The target is Holliday junction resolvase.

Target sequence: MTEEQLAWNSLKPSLEGRIKATRIENMLGEATPDINALNRRGTTFWVELKALKSWPVRATTAPLKNKFEKGQLSFLRSHISWKGKGFVLLRVASREWYLLNPVVDLEACTKEGIIDASFAIGKENVISFLESI

Starting minibinder sequence: GIAEEERQIEELFGERRAVRRAHGKVLGRMAEARKRGPGFVAPKDARLDREYDAADLSLSLRILPLSILHLHLVEKARQ

All structures and binding outcomes described here are computed predictions, and none comes from an experiment.

Will mutating serine 60 to threonine let the binder engage the target more strongly? Ser60, on the binder's second helix, hydrogen-bonds to the backbone of target Phe119 and rests against Phe119 and Phe129. No, predicted binding is far weaker, and the variant cannot be placed reliably on the target. Threonine keeps the hydroxyl, so its extra methyl group may crowd a tight site.

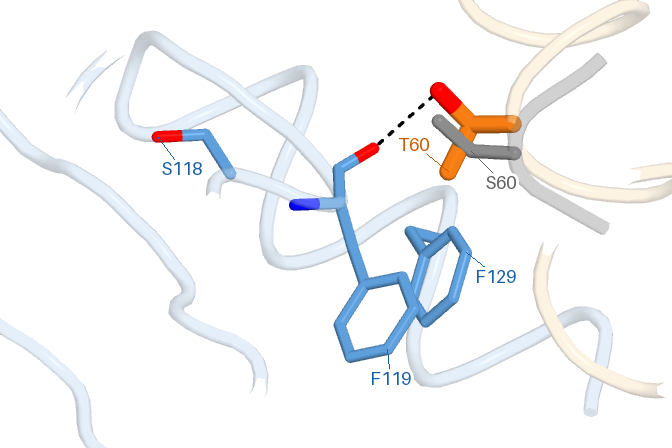
Serine 60 to threonine, with the old side chain in gray, the new one in orange, and target Ser118, Phe119 and Phe129 in blue. These views use one predicted model apiece and draw its polar contacts as dashes; the text follows the consensus of the predictions, so the two can differ.

Would mutating arginine 20 to valine give a variant preferred over the starting design? From the first helix, Arg20 hydrogen-bonds to the backbone of target Ile115 and Ser118 and lies against Ile121. No, neither is predicted to bind better, so arginine stays. Valine only grazes target Ile115 and Ile121, but its neighbors may compensate. Binder Arg21 gains a salt bridge to target Glu112, while binder Arg16 trades its bond to the target's Asp116 backbone for a new hydrogen bond to Ser118 and contact with Phe119.

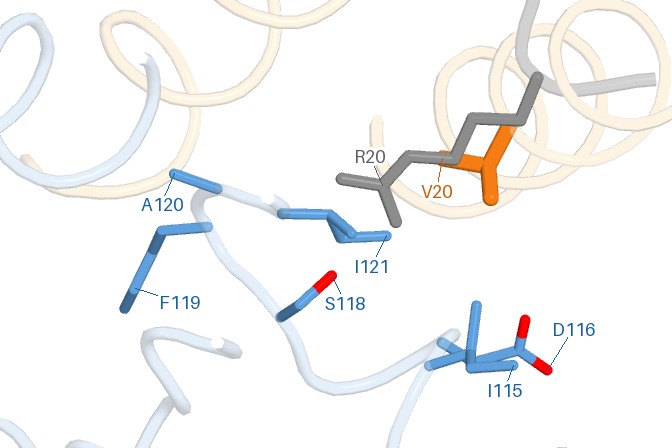
Arginine 20 to valine, shown with target Ile115, Asp116, Ser118 and Ile121.

What is the expected outcome of mutating serine 67 to valine? This second-helix serine only brushes target Asn101, Val103 and Phe119. Binding is predicted to improve, and the variant becomes the best design so far. Val67 packs against target Val103, binder Ile68 gains contact with target Lys83 and Lys85, and binder Leu71 reaches target Ser81. A nonpolar side chain probably suits this largely hydrophobic patch better than a hydroxyl does.

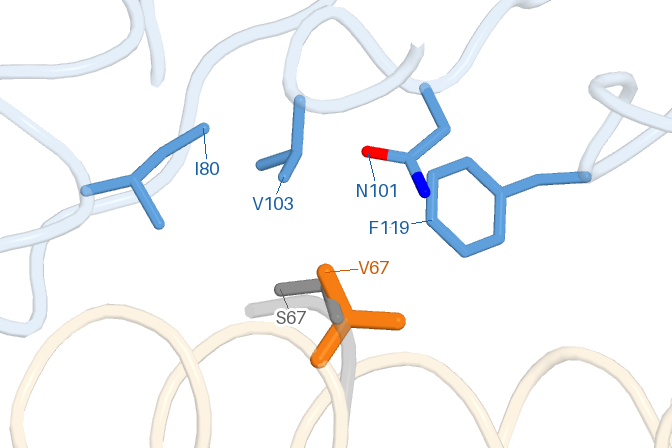
Serine 67 to valine, shown with target Ile80, Asn101, Val103 and Phe119.

Is histidine 72 to glutamine an upgrade or a downgrade for binding? Late in the second helix, His72 hydrogen-bonds to the backbone of target Ser81 and leans on Lys83. It is a large predicted downgrade. Glutamine touches both residues but loses the hydrogen bond, and binder Glu75 loses contact with target Ser81. The rigid histidine ring may hold a bonding geometry that flexible glutamine does not reproduce.

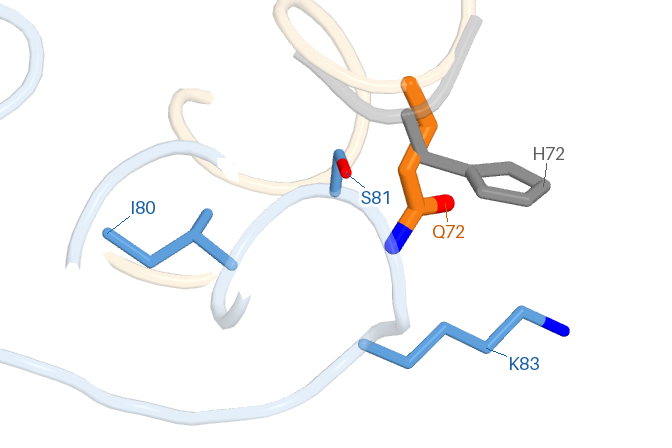
Histidine 72 to glutamine, shown with target Ile80, Ser81 and Lys83.

How does the leucine 61 to phenylalanine variant bind compared with the best design so far? Leu61, on the second helix, sits against target Phe129, Ser132 and Ile133. It is predicted to bind more weakly. The ring keeps contact with target Ser132 and Ile133 but not Phe129. Both side chains are hydrophobic, so shape is the likely difference.

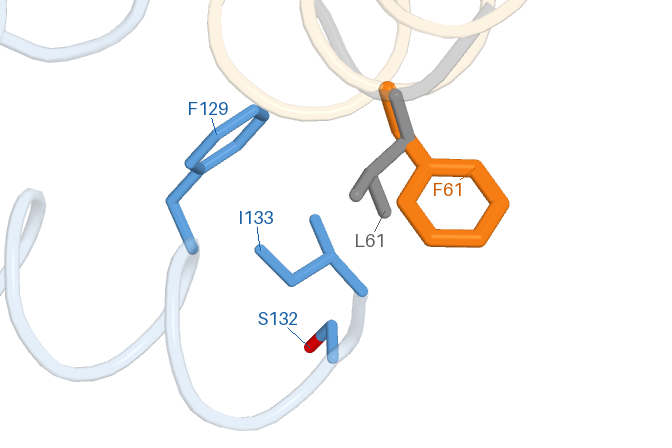
Leucine 61 to phenylalanine, shown with target Phe129, Ser132 and Ile133.

Will mutating serine 60 to valine strengthen the binder's hold? The serine bonds to the backbone of target Phe119 and touches both Phe119 and Phe129. No, the computed hold is much weaker, and no dependable bound arrangement emerges. Valine has no hydroxyl for that bond and, like threonine, branches close to the backbone, where room is probably scarce.

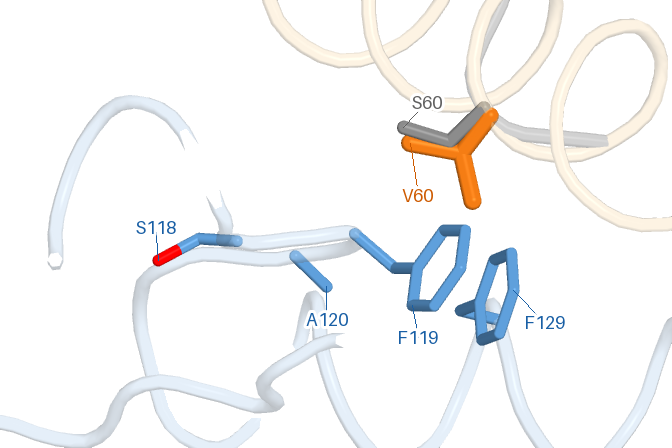
Serine 60 to valine, laid onto the earlier design's pose beside target Ser118, Phe119, Ala120 and Phe129.

Would the leucine 64 to valine variant be preferred over the best design so far? Leu64, on the second helix, nestles among target Lys85, Phe87, Phe119, Phe129 and Ile133. No, the leucine design is predicted to bind far better, and the variant's position on the target is uncertain. Valine is probably too short to fill this aromatic pocket, and it is also less favorable in a helix.

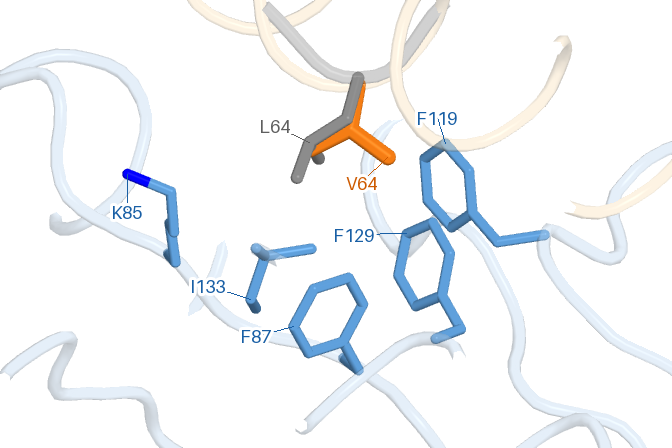
Leucine 64 to valine, laid onto the earlier design's pose with target Lys85, Phe87, Phe119, Phe129 and Ile133.

What should be expected from mutating leucine 71 to methionine? This second-helix leucine contacts target Arg77, Ile80, Ser81 and Val103. Predicted binding is essentially unchanged, so leucine stays. Methionine meets the same residues, which suggests that either nonpolar side chain can cover this surface.

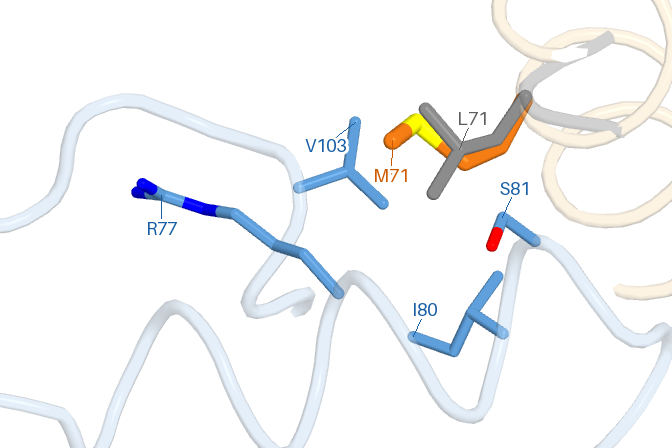
Leucine 71 to methionine, shown with target Arg77, Ile80, Ser81 and Val103.

Is valine 67 to isoleucine an upgrade or a downgrade? The binder's valine rests on target Val103. It is neither, as the prediction is a sideways move, and valine is kept. Isoleucine reaches target Asn101 and Phe119 as well as Val103. Valine may already supply most of the benefit of a nonpolar group here, leaving little for the extra contacts to add.

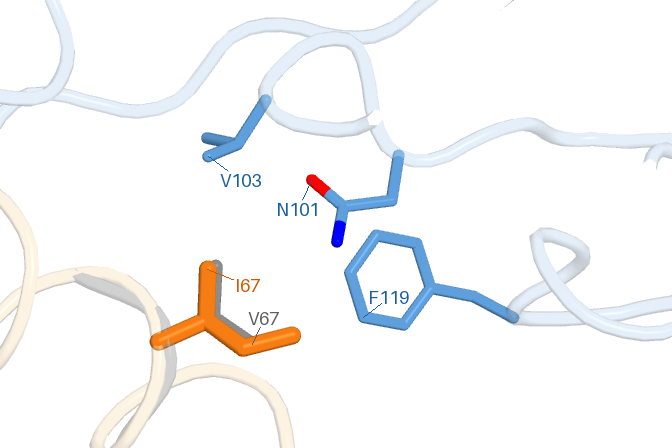
Valine 67 to isoleucine, shown with target Asn101, Val103 and Phe119.

How does the serine 60 to methionine variant compare with the best design so far? Binder Ser60 lies against target Phe119 and Phe129, hydrogen-bonded to the backbone of the former. Its modelled binding is far weaker, with no trustworthy placement on the target. Methionine is unbranched and flexible, but it cannot donate serine's hydrogen bond and is probably too long for the space.

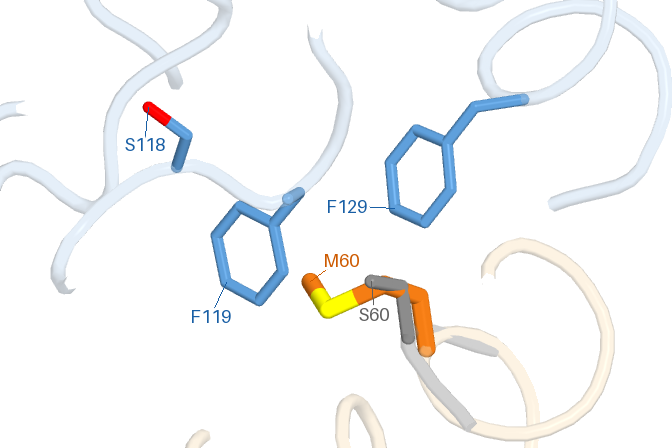
Serine 60 to methionine, laid onto the earlier design's pose beside target Ser118, Phe119 and Phe129.

Will mutating leucine 57 to arginine let the binder engage more strongly? Leu57, on the second helix, lies against the ring of target Phe129. No, it is predicted to engage much less strongly. Arginine makes no lasting contact with the target. Its charged tip likely prefers water to an aromatic surface, leaving nothing to replace leucine's hydrophobic packing.

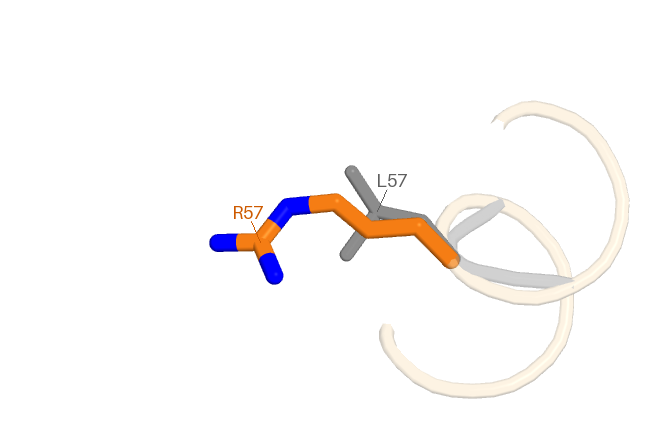
Leucine 57 to arginine, with the old binder laid onto the new pose and no target residue near enough to draw.

Would the serine 60 to tryptophan variant be preferred for engaging the target? The serine it replaces touches target Phe119 and Phe129 and bonds to the Phe119 backbone. No, the best design so far is predicted to bind far better, and the variant yields no convincing complex. Aromatic rings can pack well together, but only given room, and this site apparently fails to accommodate even threonine.

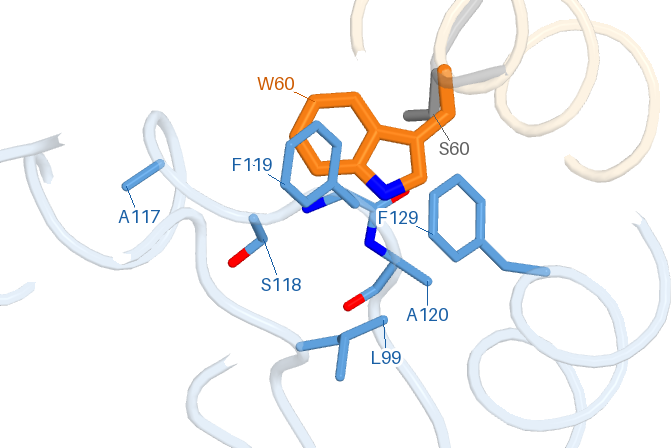
Serine 60 to tryptophan, laid onto the earlier design's pose among target residues including Leu99, Phe119 and Phe129.

What is the expected outcome of mutating isoleucine 63 to tryptophan? Ile63, on the second helix, makes only glancing contact with target Phe119. Binding is expected to stay about the same, and the mutation is not kept. Tryptophan spreads over target Asn101, Ala117 and Phe119, and binder Val67 also gains contact with target Asn101. The contacts do not explain why this wider coverage brings no gain.

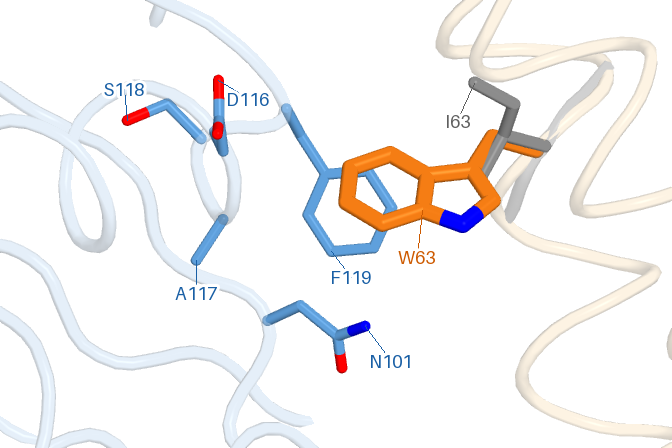
Isoleucine 63 to tryptophan, shown with target Asn101, Ala117 and Phe119.

Is phenylalanine 13 to leucine an upgrade or a downgrade? Phe13 sits on the binder's first helix and has no consistent contact with the target. It is a predicted upgrade, and Leu13 joins Val67 in the best design so far. Leucine only skims target Asp116, too little to explain the gain. It may help seat the first helix, which carries the arginines that meet the target, but that is conjecture.

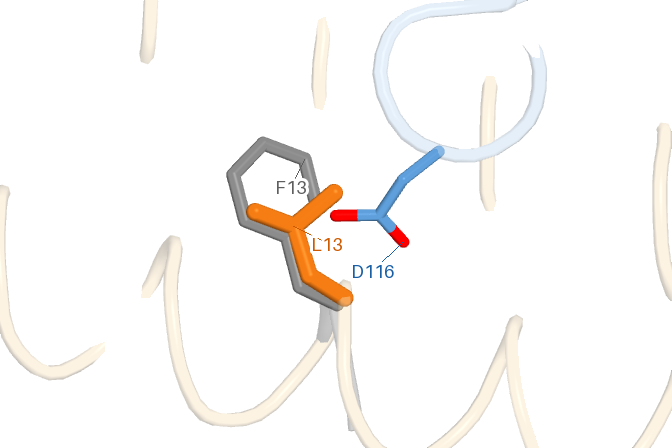
Phenylalanine 13 to leucine, shown with target Asp116.

With Leu13 in the binder, how does the arginine 20 to valine variant compare with the best design so far? Arg20 still bonds to the backbone of target Ile115 and Ser118 and touches Ile121. The variant is predicted to bind more weakly. Valine merely brushes target Ile115, and binder Arg16 again swaps its bond to the target's Asp116 backbone for one to Ser118. This time binder Arg21 gains no salt bridge, which may be why a previously neutral mutation now carries a cost.

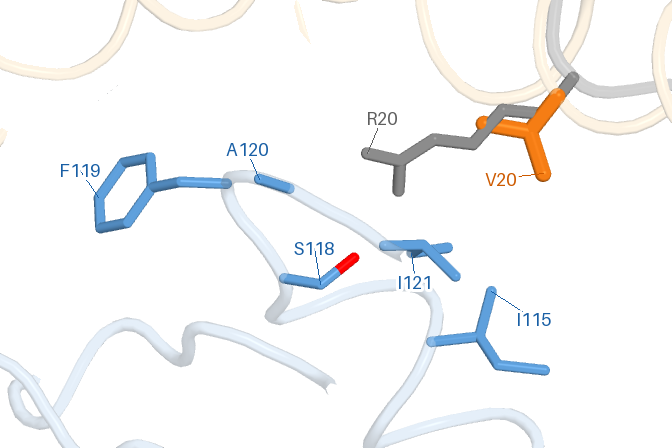
Arginine 20 to valine, shown with target Ile115, Ser118 and Ile121.

Will mutating aspartate 53 to threonine tighten the binder's grip? Asp53, on the second helix, hydrogen-bonds to target Asn125. No, the predicted grip is about as strong, and aspartate stays. Threonine loses the bond and hardly reaches target Asn125. That bond probably contributes little, as is common when water can satisfy the same polar groups.

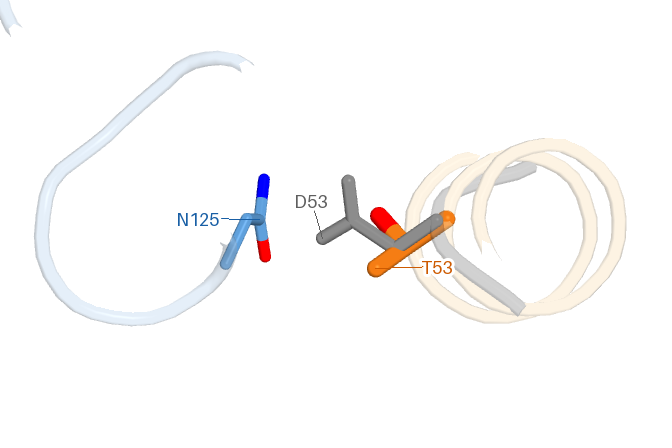
Aspartate 53 to threonine, shown with target Asn125.

Would the arginine 20 to methionine variant be preferred over the best design so far? The arginine lies along target Ile121 and bonds to the backbone at Ile115 and Ser118. No, the arginine design is predicted to bind better. Methionine packs against target Ile115 without those bonds. Binder Arg16 also loses its bond to the backbone of target Asp116, and binder Arg17 stops packing against that residue. A long side chain alone seems no substitute for arginine's hydrogen-bond donors.

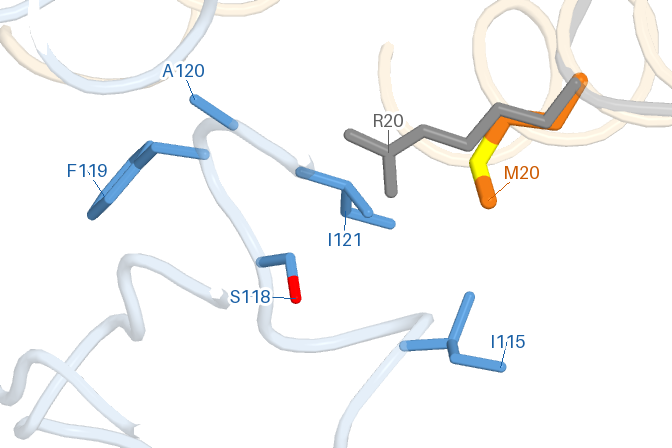
Arginine 20 to methionine, shown with target Ile115, Ser118 and Ile121.

The best design overall carries serine 67 to valine and phenylalanine 13 to leucine. It is predicted to bind far better than the starting design, and its interface is modelled with confidence.

Final sequence: GIAEEERQIEELLGERRAVRRAHGKVLGRMAEARKRGPGFVAPKDARLDREYDAADLSLSLRILPLVILHLHLVEKARQ

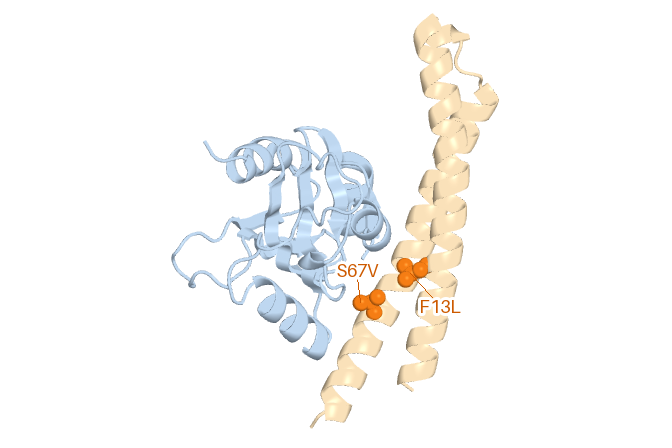
The whole final complex, with the target in pale blue, the binder in pale orange and the side chains that differ from the start as orange spheres.

The predictions favor a binder whose second helix fits closely against the target's hydrophobic surface around Phe87, Phe119, Phe129 and Ile133. Leucines at binder positions 57, 61 and 64 carry that packing, and valine or isoleucine at 67 covers target Val103. Leucine and methionine serve about equally at binder position 71. On the first helix, leucine is favored over phenylalanine at 13, though it makes little direct contact.

They also favor side chains that hydrogen-bond to the target's backbone: binder Ser60 to target Phe119, binder His72 to target Ser81, and binder Arg20 to target Ile115 and Ser118, although valine can stand in for Arg20 in the starting design. Binder Arg16 and Arg17 meet target Asp116, but no variant tests them directly. Binder positions 53 and 63 accept threonine and tryptophan, respectively, without gain. The changes to avoid in the binder are added bulk at 60, arginine's charge at 57, phenylalanine's ring at 61, the shorter valine at 64, glutamine at 72 and, in the final design, a nonpolar side chain at 20.